# Mutations in an antibody Fv modelled against a Streptomyces polyketide synthesis cyclase

The target was a polyketide synthesis cyclase from Streptomyces.

Target sequence: MADRILIVARMAPDNAEKVAALFAASDEQSLPADLGVTRRELFRYQDDLYFHLVEFAGDADRAMAAARIREDFRQLCADLDPLIRPYDPVTWRSPADATATPFYRWTPEEGALRP

Starting Fv, with VH and VL each numbered sequentially: VH: EVQLVESGGGLVQPGGSLRLSCAASGFTFSKFEMNWVRQAPGKGLEWVGEIEAKILSYTTHYAESVKGRFTISRDDSKNSLYLQMNSLKTEDTAVYYCARLPRAYPKSSGSNQNESPWGQGTTVTVSS VL: DIVMTQTPLSLSVTPGQPASISCKSSQSLLGLFSPNYLNWVLQKPGQSPQRLIYEASNRASGVPDRFSGSGSGTDFTLKISRVEAEDVGVYYCMQNLRGVTFGQGTKLEIK

Predicted structure:
Amino acid sequence: MADRILIVARMAPDNAEKVAALFAASDEQSLPADLGVTRRELFRYQDDLYFHLVEFAGDADRAMAAARIREDFRQLCADLDPLIRPYDPVTWRSPADATATPFYRWTPEEGALRP
Amino acid sequence: EVQLVESGGGLVQPGGSLRLSCAASGFTFSKFEMNWVRQAPGKGLEWVGEIEAKILSYTTHYAESVKGRFTISRDDSKNSLYLQMNSLKTEDTAVYYCARLPRAYPKSSGSNQNESPWGQGTTVTVSS
Amino acid sequence: DIVMTQTPLSLSVTPGQPASISCKSSQSLLGLFSPNYLNWVLQKPGQSPQRLIYEASNRASGVPDRFSGSGSGTDFTLKISRVEAEDVGVYYCMQNLRGVTFGQGTKLEIK
């Protein structure tokens, strides 16, 4: 079963093309394949809300743990950090704080689930 | 070896213009954001501005004190960074450095001896 | 516009004694992916600046272990456990999360 992460953050609208360019370049290299990424979609909403949906073929937690020690992932994060801010910088402590909590899922194959 | 060498400094009158150059060697220049930093006589370091790499469309950002008067550009084919300074004021008198100021450093590699190189600087004097 | 405030602005230290410099930023320097984008830079007399510490606490290559950085978010400290004559110069904290901003500098002198 595919695993998913939804990241919620803030991004000035003028940064959207820059963020897309950084992901496009990174996604052409080995990083997404090595982590088992099967889908990436970026959304913005209103003034500065930012959403990043990423799907993994396997366990997302293991993929993210593997990513943290990679130099290419750390460089991508450093390039993104000036462009994307924590949703609430007062309460933010770690990347887990940017991850939305799933509470309902439905597919024709699985039916209704309460994670 | 990684090197940055500034040139083009000199004496100029208030209201004048001057163009600084920075020659880079020893690294893949086109992949890195580049910065200008200045230091007035007897004063601290002051960021002037930056120019992003090609992937970010060479976007520039400037300190408020120089915005509208200074323009940063680069020529990746010549490994060169430029600072065009217009409408110069006496408070622009400083040593001007070019610098690479990366946010991420490789932790597993011991080969990067000049991870954040600075040039030796070039002096600009704005005086009547 | 992130403002960086250093204290003290001047230190006079006996060789072998410790030194400590404080840096405060007007906004958190903690990135979405956890690094603190706070650096310490030293300019020795007559020389170009050189980076000592990156990501708040990591020593740059070739920097002696007597230098250590700590802190997170908005409050940061540089410590020198035993000051040596070669440590004289001006120390700047520098943020590079949003543009670049330097603190005012702390001049370290030997008594």

All structures were computed, and each effect came from comparing predicted interfaces rather than from measurement.

## Design 1: VH E52→Q and S108→K

With VH E52→Q and S108→K, the Fv was predicted to bind about as well as the starting sequence, which remained the parent. Neutral VH Q52 gave up a salt bridge to target K18, while VH K108, like the serine, only grazed target E71. Either the bridge contributed little or the mutations offset each other.

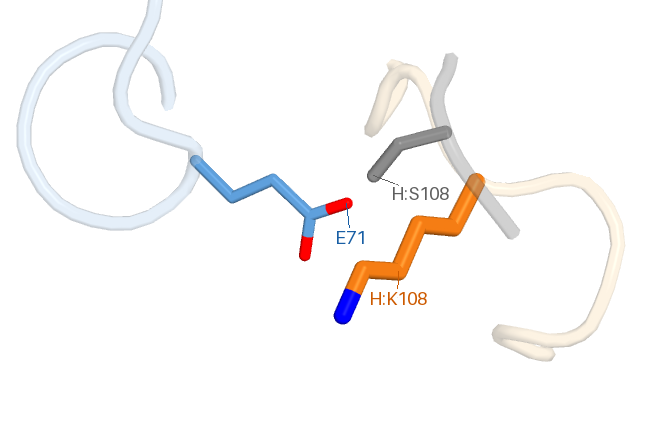
VH S108→K beside target E71, with the old side chain gray, the new one orange and the target blue. In every panel, a dashed line is a polar contact in that particular model; a bond that most other predictions lack is treated as absent in the text.

## Design 2: VH I55→L and VL Y37→V

Pairing VH I55→L with VL Y37→V made predicted binding far worse. In the parent sequence, VH I55 lay against target A21 and L22, while VL Y37 contacted target A78 and hydrogen-bonded to target D81. Valine lacks tyrosine's reach and hydroxyl, a plausible cost, but the variant could not be placed reliably.

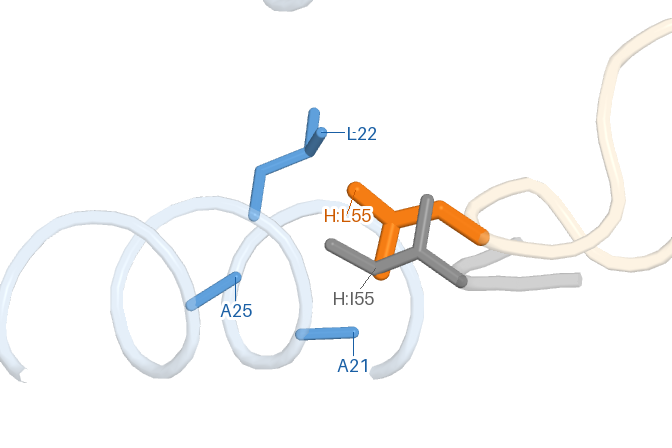
VH I55→L with target A21, L22 and A25.

## Design 3: VL L32→Y and Y37→F

The design carrying VL L32→Y and Y37→F was predicted to bind far worse, and its orientation was uncertain. VL L32 had nestled among target I84, P86 and W92, where tyrosine may have been too bulky. VL F37 also lacked the hydroxyl that had bonded to target D81.

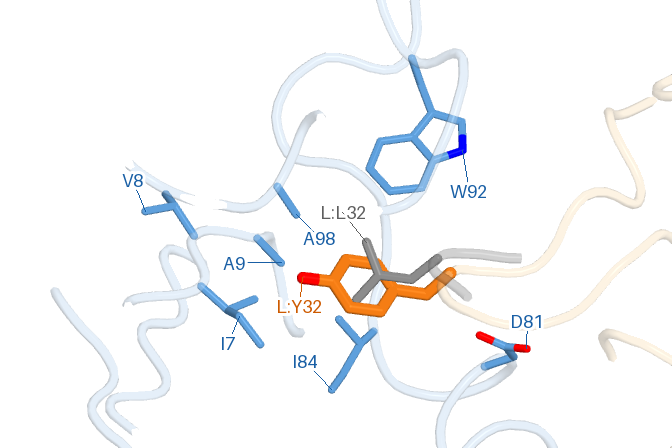
VL L32→Y with target A9, D81, I84 and W92.

## Design 4: VH S108→F and VL L32→I

Predicted binding fell sharply with VH S108→F and VL L32→I, and no dependable complex emerged. A large ring replaced a small polar group near target E71, while isoleucine branched closer to a backbone that had bonded to target D81. Either could have disturbed the fit.

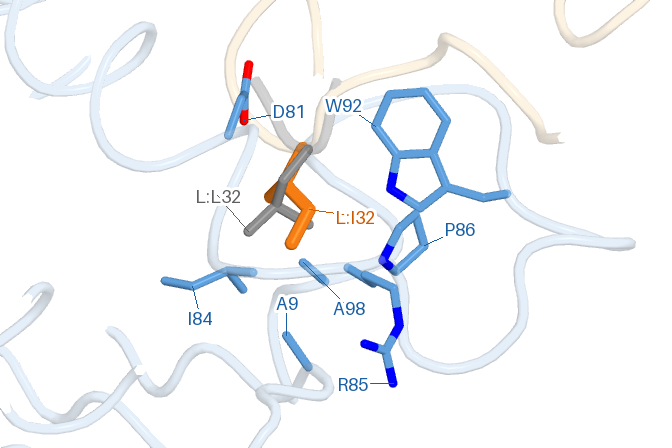
VL L32→I with target D81, I84, P86 and W92.

## Design 5: VL L30→M and S34→G

VL L30→M with S34→G was predicted to bind better and became the parent sequence. VL M30 kept the contact with target W92, and VL G34 remained at the fringe of target P95. Between them, VL L32 exchanged target P86 for A9, and VL F33 gained packing against target D81. The more flexible residues may have let CDR-L1 settle differently.

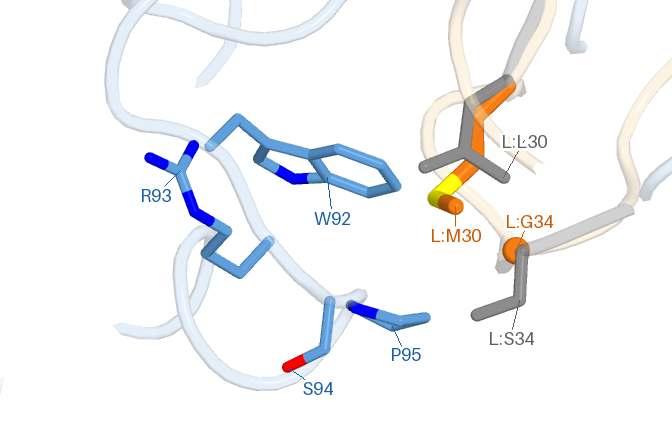
VL L30→M and S34→G with target W92 through P95.

## Design 6: VH K107→Q and VL G31→Y

Introducing VH K107→Q and VL G31→Y gave an Fv predicted to bind far worse. Both original residues were marginal contacts, VH K107 with target E71 and VL G31 with target D81 and W92. The loop may have needed glycine's small size or backbone freedom, but there was no trustworthy structure to check.

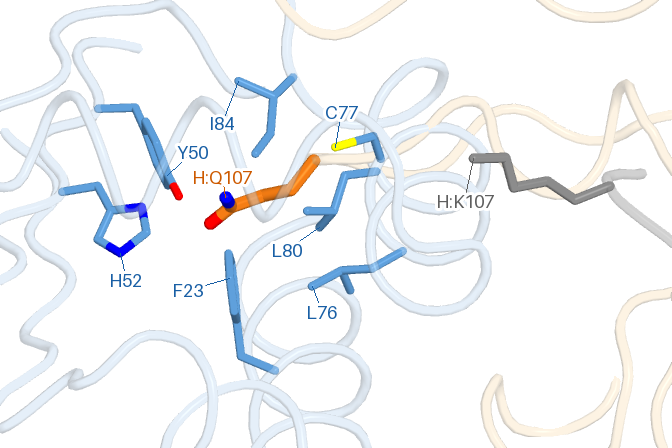
VH K107→Q, overlaid on the parent's pose, with target F23, Y50, H52, C77 and L80.

## Design 7: VH L56→I and VL L32→V

The combination of VH L56→I and VL L32→V was predicted to bind worse. VH I56 still met target K18 and L22. VL V32 kept the backbone bond to target D81 and contact with I84, but traded target A9 for R85, P86 and W92. Leucine's reach toward A9 may have mattered more than these additions.

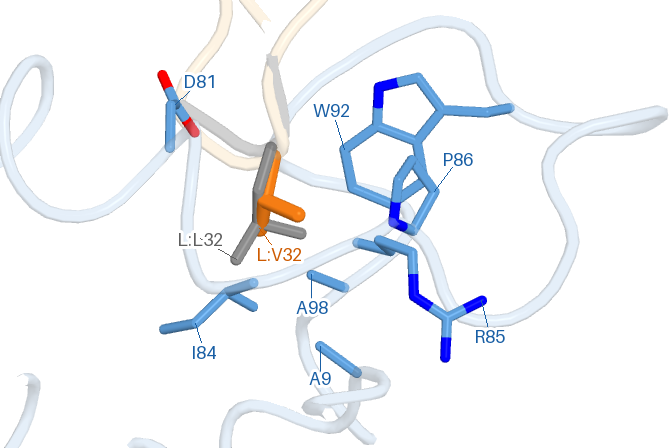
VL L32→V with target A9, I84, R85, P86 and W92.

## Design 8: VH T59→G and VL R98→Y

VH T59→G and VL R98→Y improved predicted binding, and both were carried forward. Glycine gave up threonine's hydrogen bond to target K18. Tyrosine lost arginine's bonds to the backbone of target D81 and P82, and rested against target P82 and R85. Removing a positive charge beside R85 may have helped, although neither mutation was tested alone.

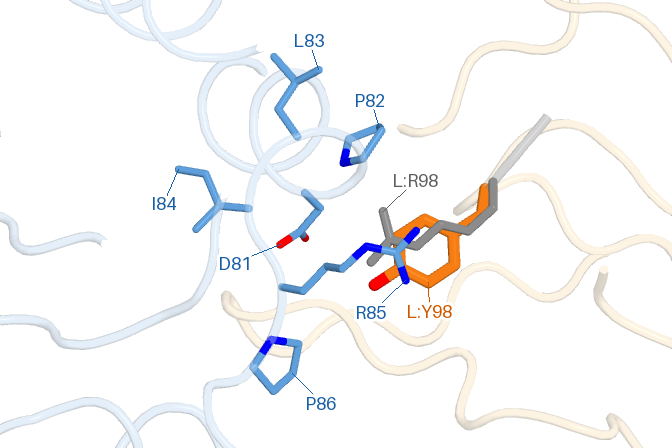
VL R98→Y with target D81 through P86.

## Design 9: VH A104→V and K107→Y

With VH A104→V and K107→Y, the design was predicted to bind far worse. Valine extended alanine's contact with target Q75 to R74 and A78. Tyrosine leaned on target E71 and Q75 but lost lysine's backbone bond to E71. VL E55 gained a salt bridge to target R74, while VH R103 lost its bond to the target A78 backbone. The added contacts apparently did not compensate.

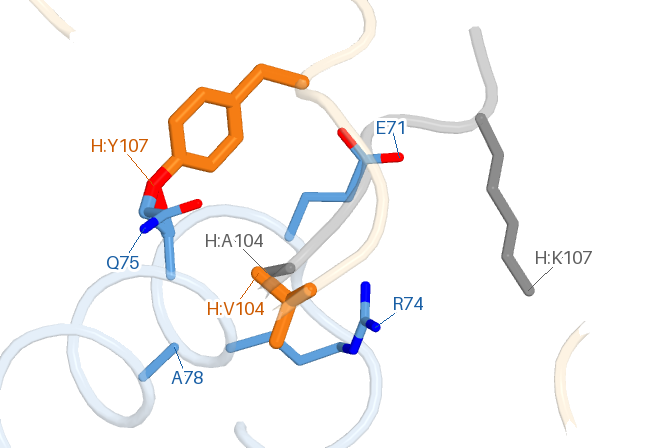
VH K107→Y and A104→V with target E71, R74, Q75 and A78, the parent overlaid on the new pose.

## Design 10: VH K107→Y and VL F33→M

Predicted binding was worse for VH K107→Y with VL F33→M. Here VH Y107 kept the backbone bond to target E71 and contacted R74, so losing that bond could not explain both tyrosine results. VL M33 retained target C77 and reached F73, but gave up L80 and D81, including the backbone bond to the latter.

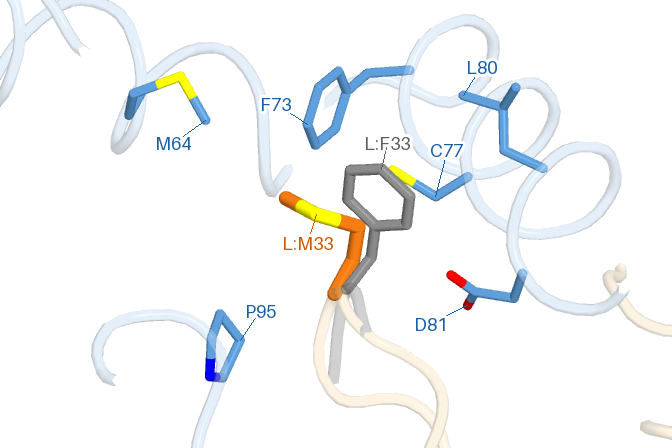
VL F33→M with target F73, C77, L80 and D81.

## Design 11: VH A104→V, VL F33→M and VL P35→L

An Fv combining VH A104→V with VL F33→M and P35→L was predicted to bind better, and it became the parent sequence. VH V104 covered target Q75 and A78, VL M33 again shifted toward target F73, and VL L35 merely skirted the same helix. VL M30 gained a backbone bond to target W92, VL E55 bridged to target R74, and VH R103 replaced its bond to target A78 with packing.

VH A104→V and VL F33→M had each fared poorly alongside VH K107→Y. This suggested that the tyrosine was the liability, or that they needed each other or VL L35.

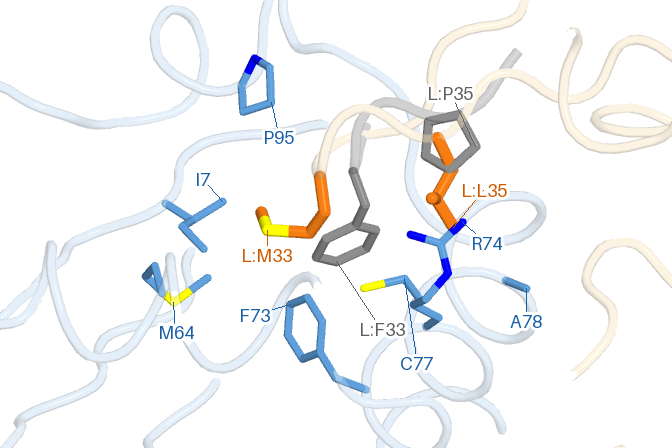
VL F33→M and P35→L with target F73, R74, C77 and A78.

## Design 12: VH V104→I, VL Y37→L and VL L97→I

Together, VH V104→I, VL Y37→L and VL L97→I worsened predicted binding. VH I104 added target R74, but VL L37 lost target A78 and the hydrogen bond to D81, and VL I97 and Y98 both lost target P82. Extra nonpolar contact seemed a poor substitute for these interactions.

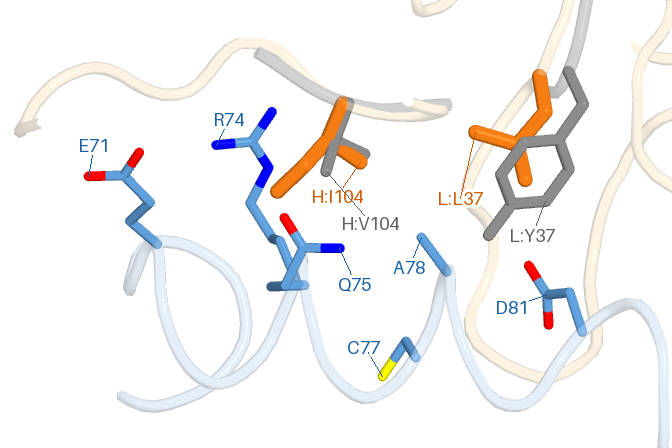
VH V104→I and VL Y37→L with target R74, Q75, A78 and D81.

## Design 13: VH K107→R, VL S28→R and VL G34→I

The design with VH K107→R, VL S28→R and VL G34→I was predicted to bind worse. VH R107 preserved the backbone bond to target E71, and VL I34 stayed peripheral. VL R28 brought a possibly repulsive positive charge against target R93. CDR-L1 also lost its backbone bond to target W92 and contacts with I84 and F73, despite gaining packing elsewhere.

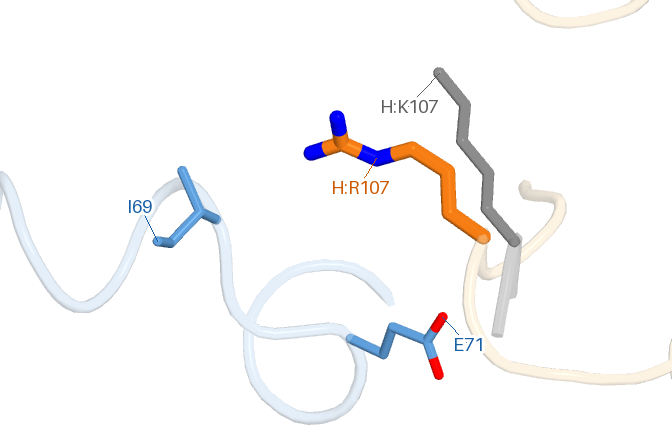
VH K107→R with target I69 and E71.

## Design 14: VL M33→Y and Y98→Q

Predicted binding declined with VL M33→Y and Y98→Q. VL Y33 kept target F73 and C77 and added I7, but VL Q98 left target P82 and scarcely reached R85. VL L97 also lost target P82, and VL M30 its packing on target W92. Removing the ring at VL 98 may have outweighed the added contact.

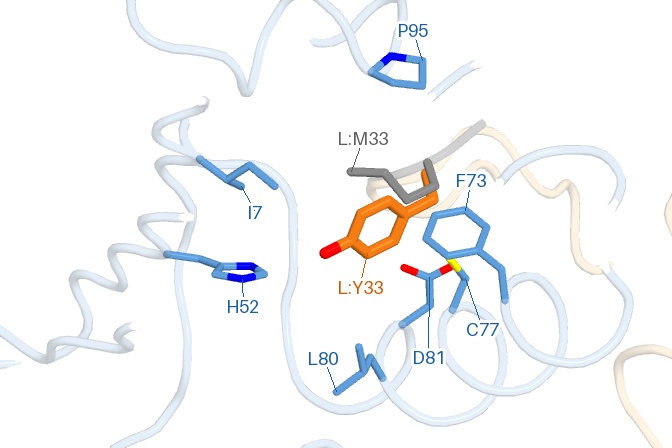
VL M33→Y with target I7, F73 and C77.

## Design 15: VL L32→V, E55→L and Y98→F

With VL L32→V, E55→L and Y98→F, the Fv was predicted to bind far worse. Valine lost target A9 and W92, leucine could not form the salt bridge to target R74, and phenylalanine kept target R85 but lost P82. The VL M30 backbone bond to target W92 also disappeared. These losses may have compounded one another.

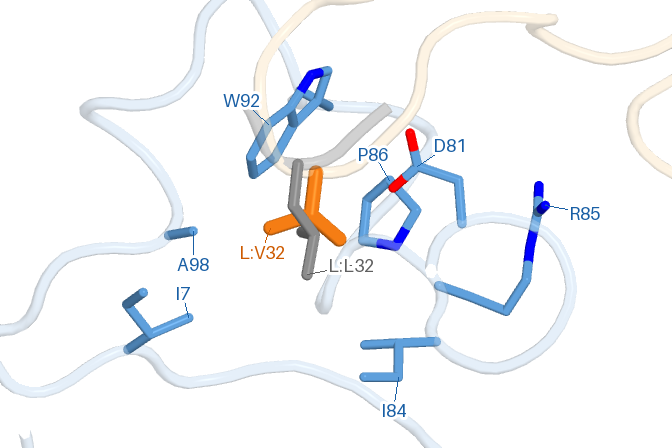
VL L32→V with target D81, I84, R85, P86 and W92.

## Final sequence and target preferences

Design 11 was the best overall and was predicted to bind far better than the start, with a confidently modelled interface. It carried VH T59→G and A104→V, and VL L30→M, F33→M, S34→G, P35→L and R98→Y.

Final Fv: VH: EVQLVESGGGLVQPGGSLRLSCAASGFTFSKFEMNWVRQAPGKGLEWVGEIEAKILSYGTHYAESVKGRFTISRDDSKNSLYLQMNSLKTEDTAVYYCARLPRVYPKSSGSNQNESPWGQGTTVTVSS VL: DIVMTQTPLSLSVTPGQPASISCKSSQSLMGLMGLNYLNWVLQKPGQSPQRLIYEASNRASGVPDRFSGSGSGTDFTLKISRVEAEDVGVYYCMQNLYGVTFGQGTKLEIK

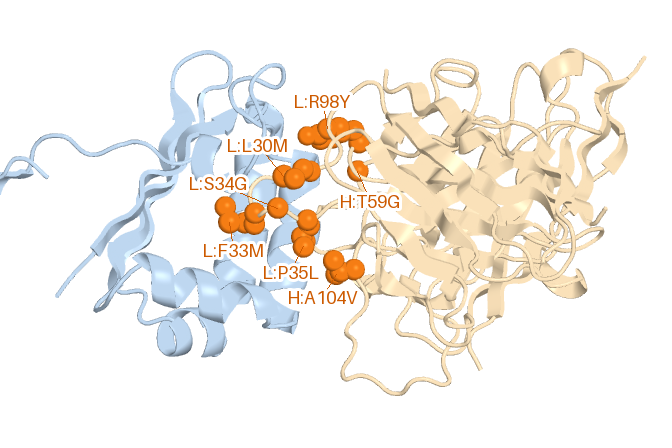
The final complex, with the target pale blue, the binder pale orange and side chains differing from the start as orange spheres.

Because mutations always came in combinations, preferences at single positions remained inferences. The predictions favored a hydrophobic CDR-L1, with VL M30 on target W92, VL L32 reaching target A9 and I84, and VL M33 on target F73 and C77. They also favored VL L97 and Y98 around target P82, a compact VH V104 on target Q75 and A78, and aliphatic VH I55 and L56 on target L22. The preferred polar partners were the VL Y37 hydroxyl for target D81, acidic VL E55 for target R74, and VH K107 and S108 for target E71.

The predictions disfavored designs that replaced VL L32 or Y37, enlarged the glycines at VL 31 or 34, put tyrosine at VH 107, or placed a positive charge beside target R93.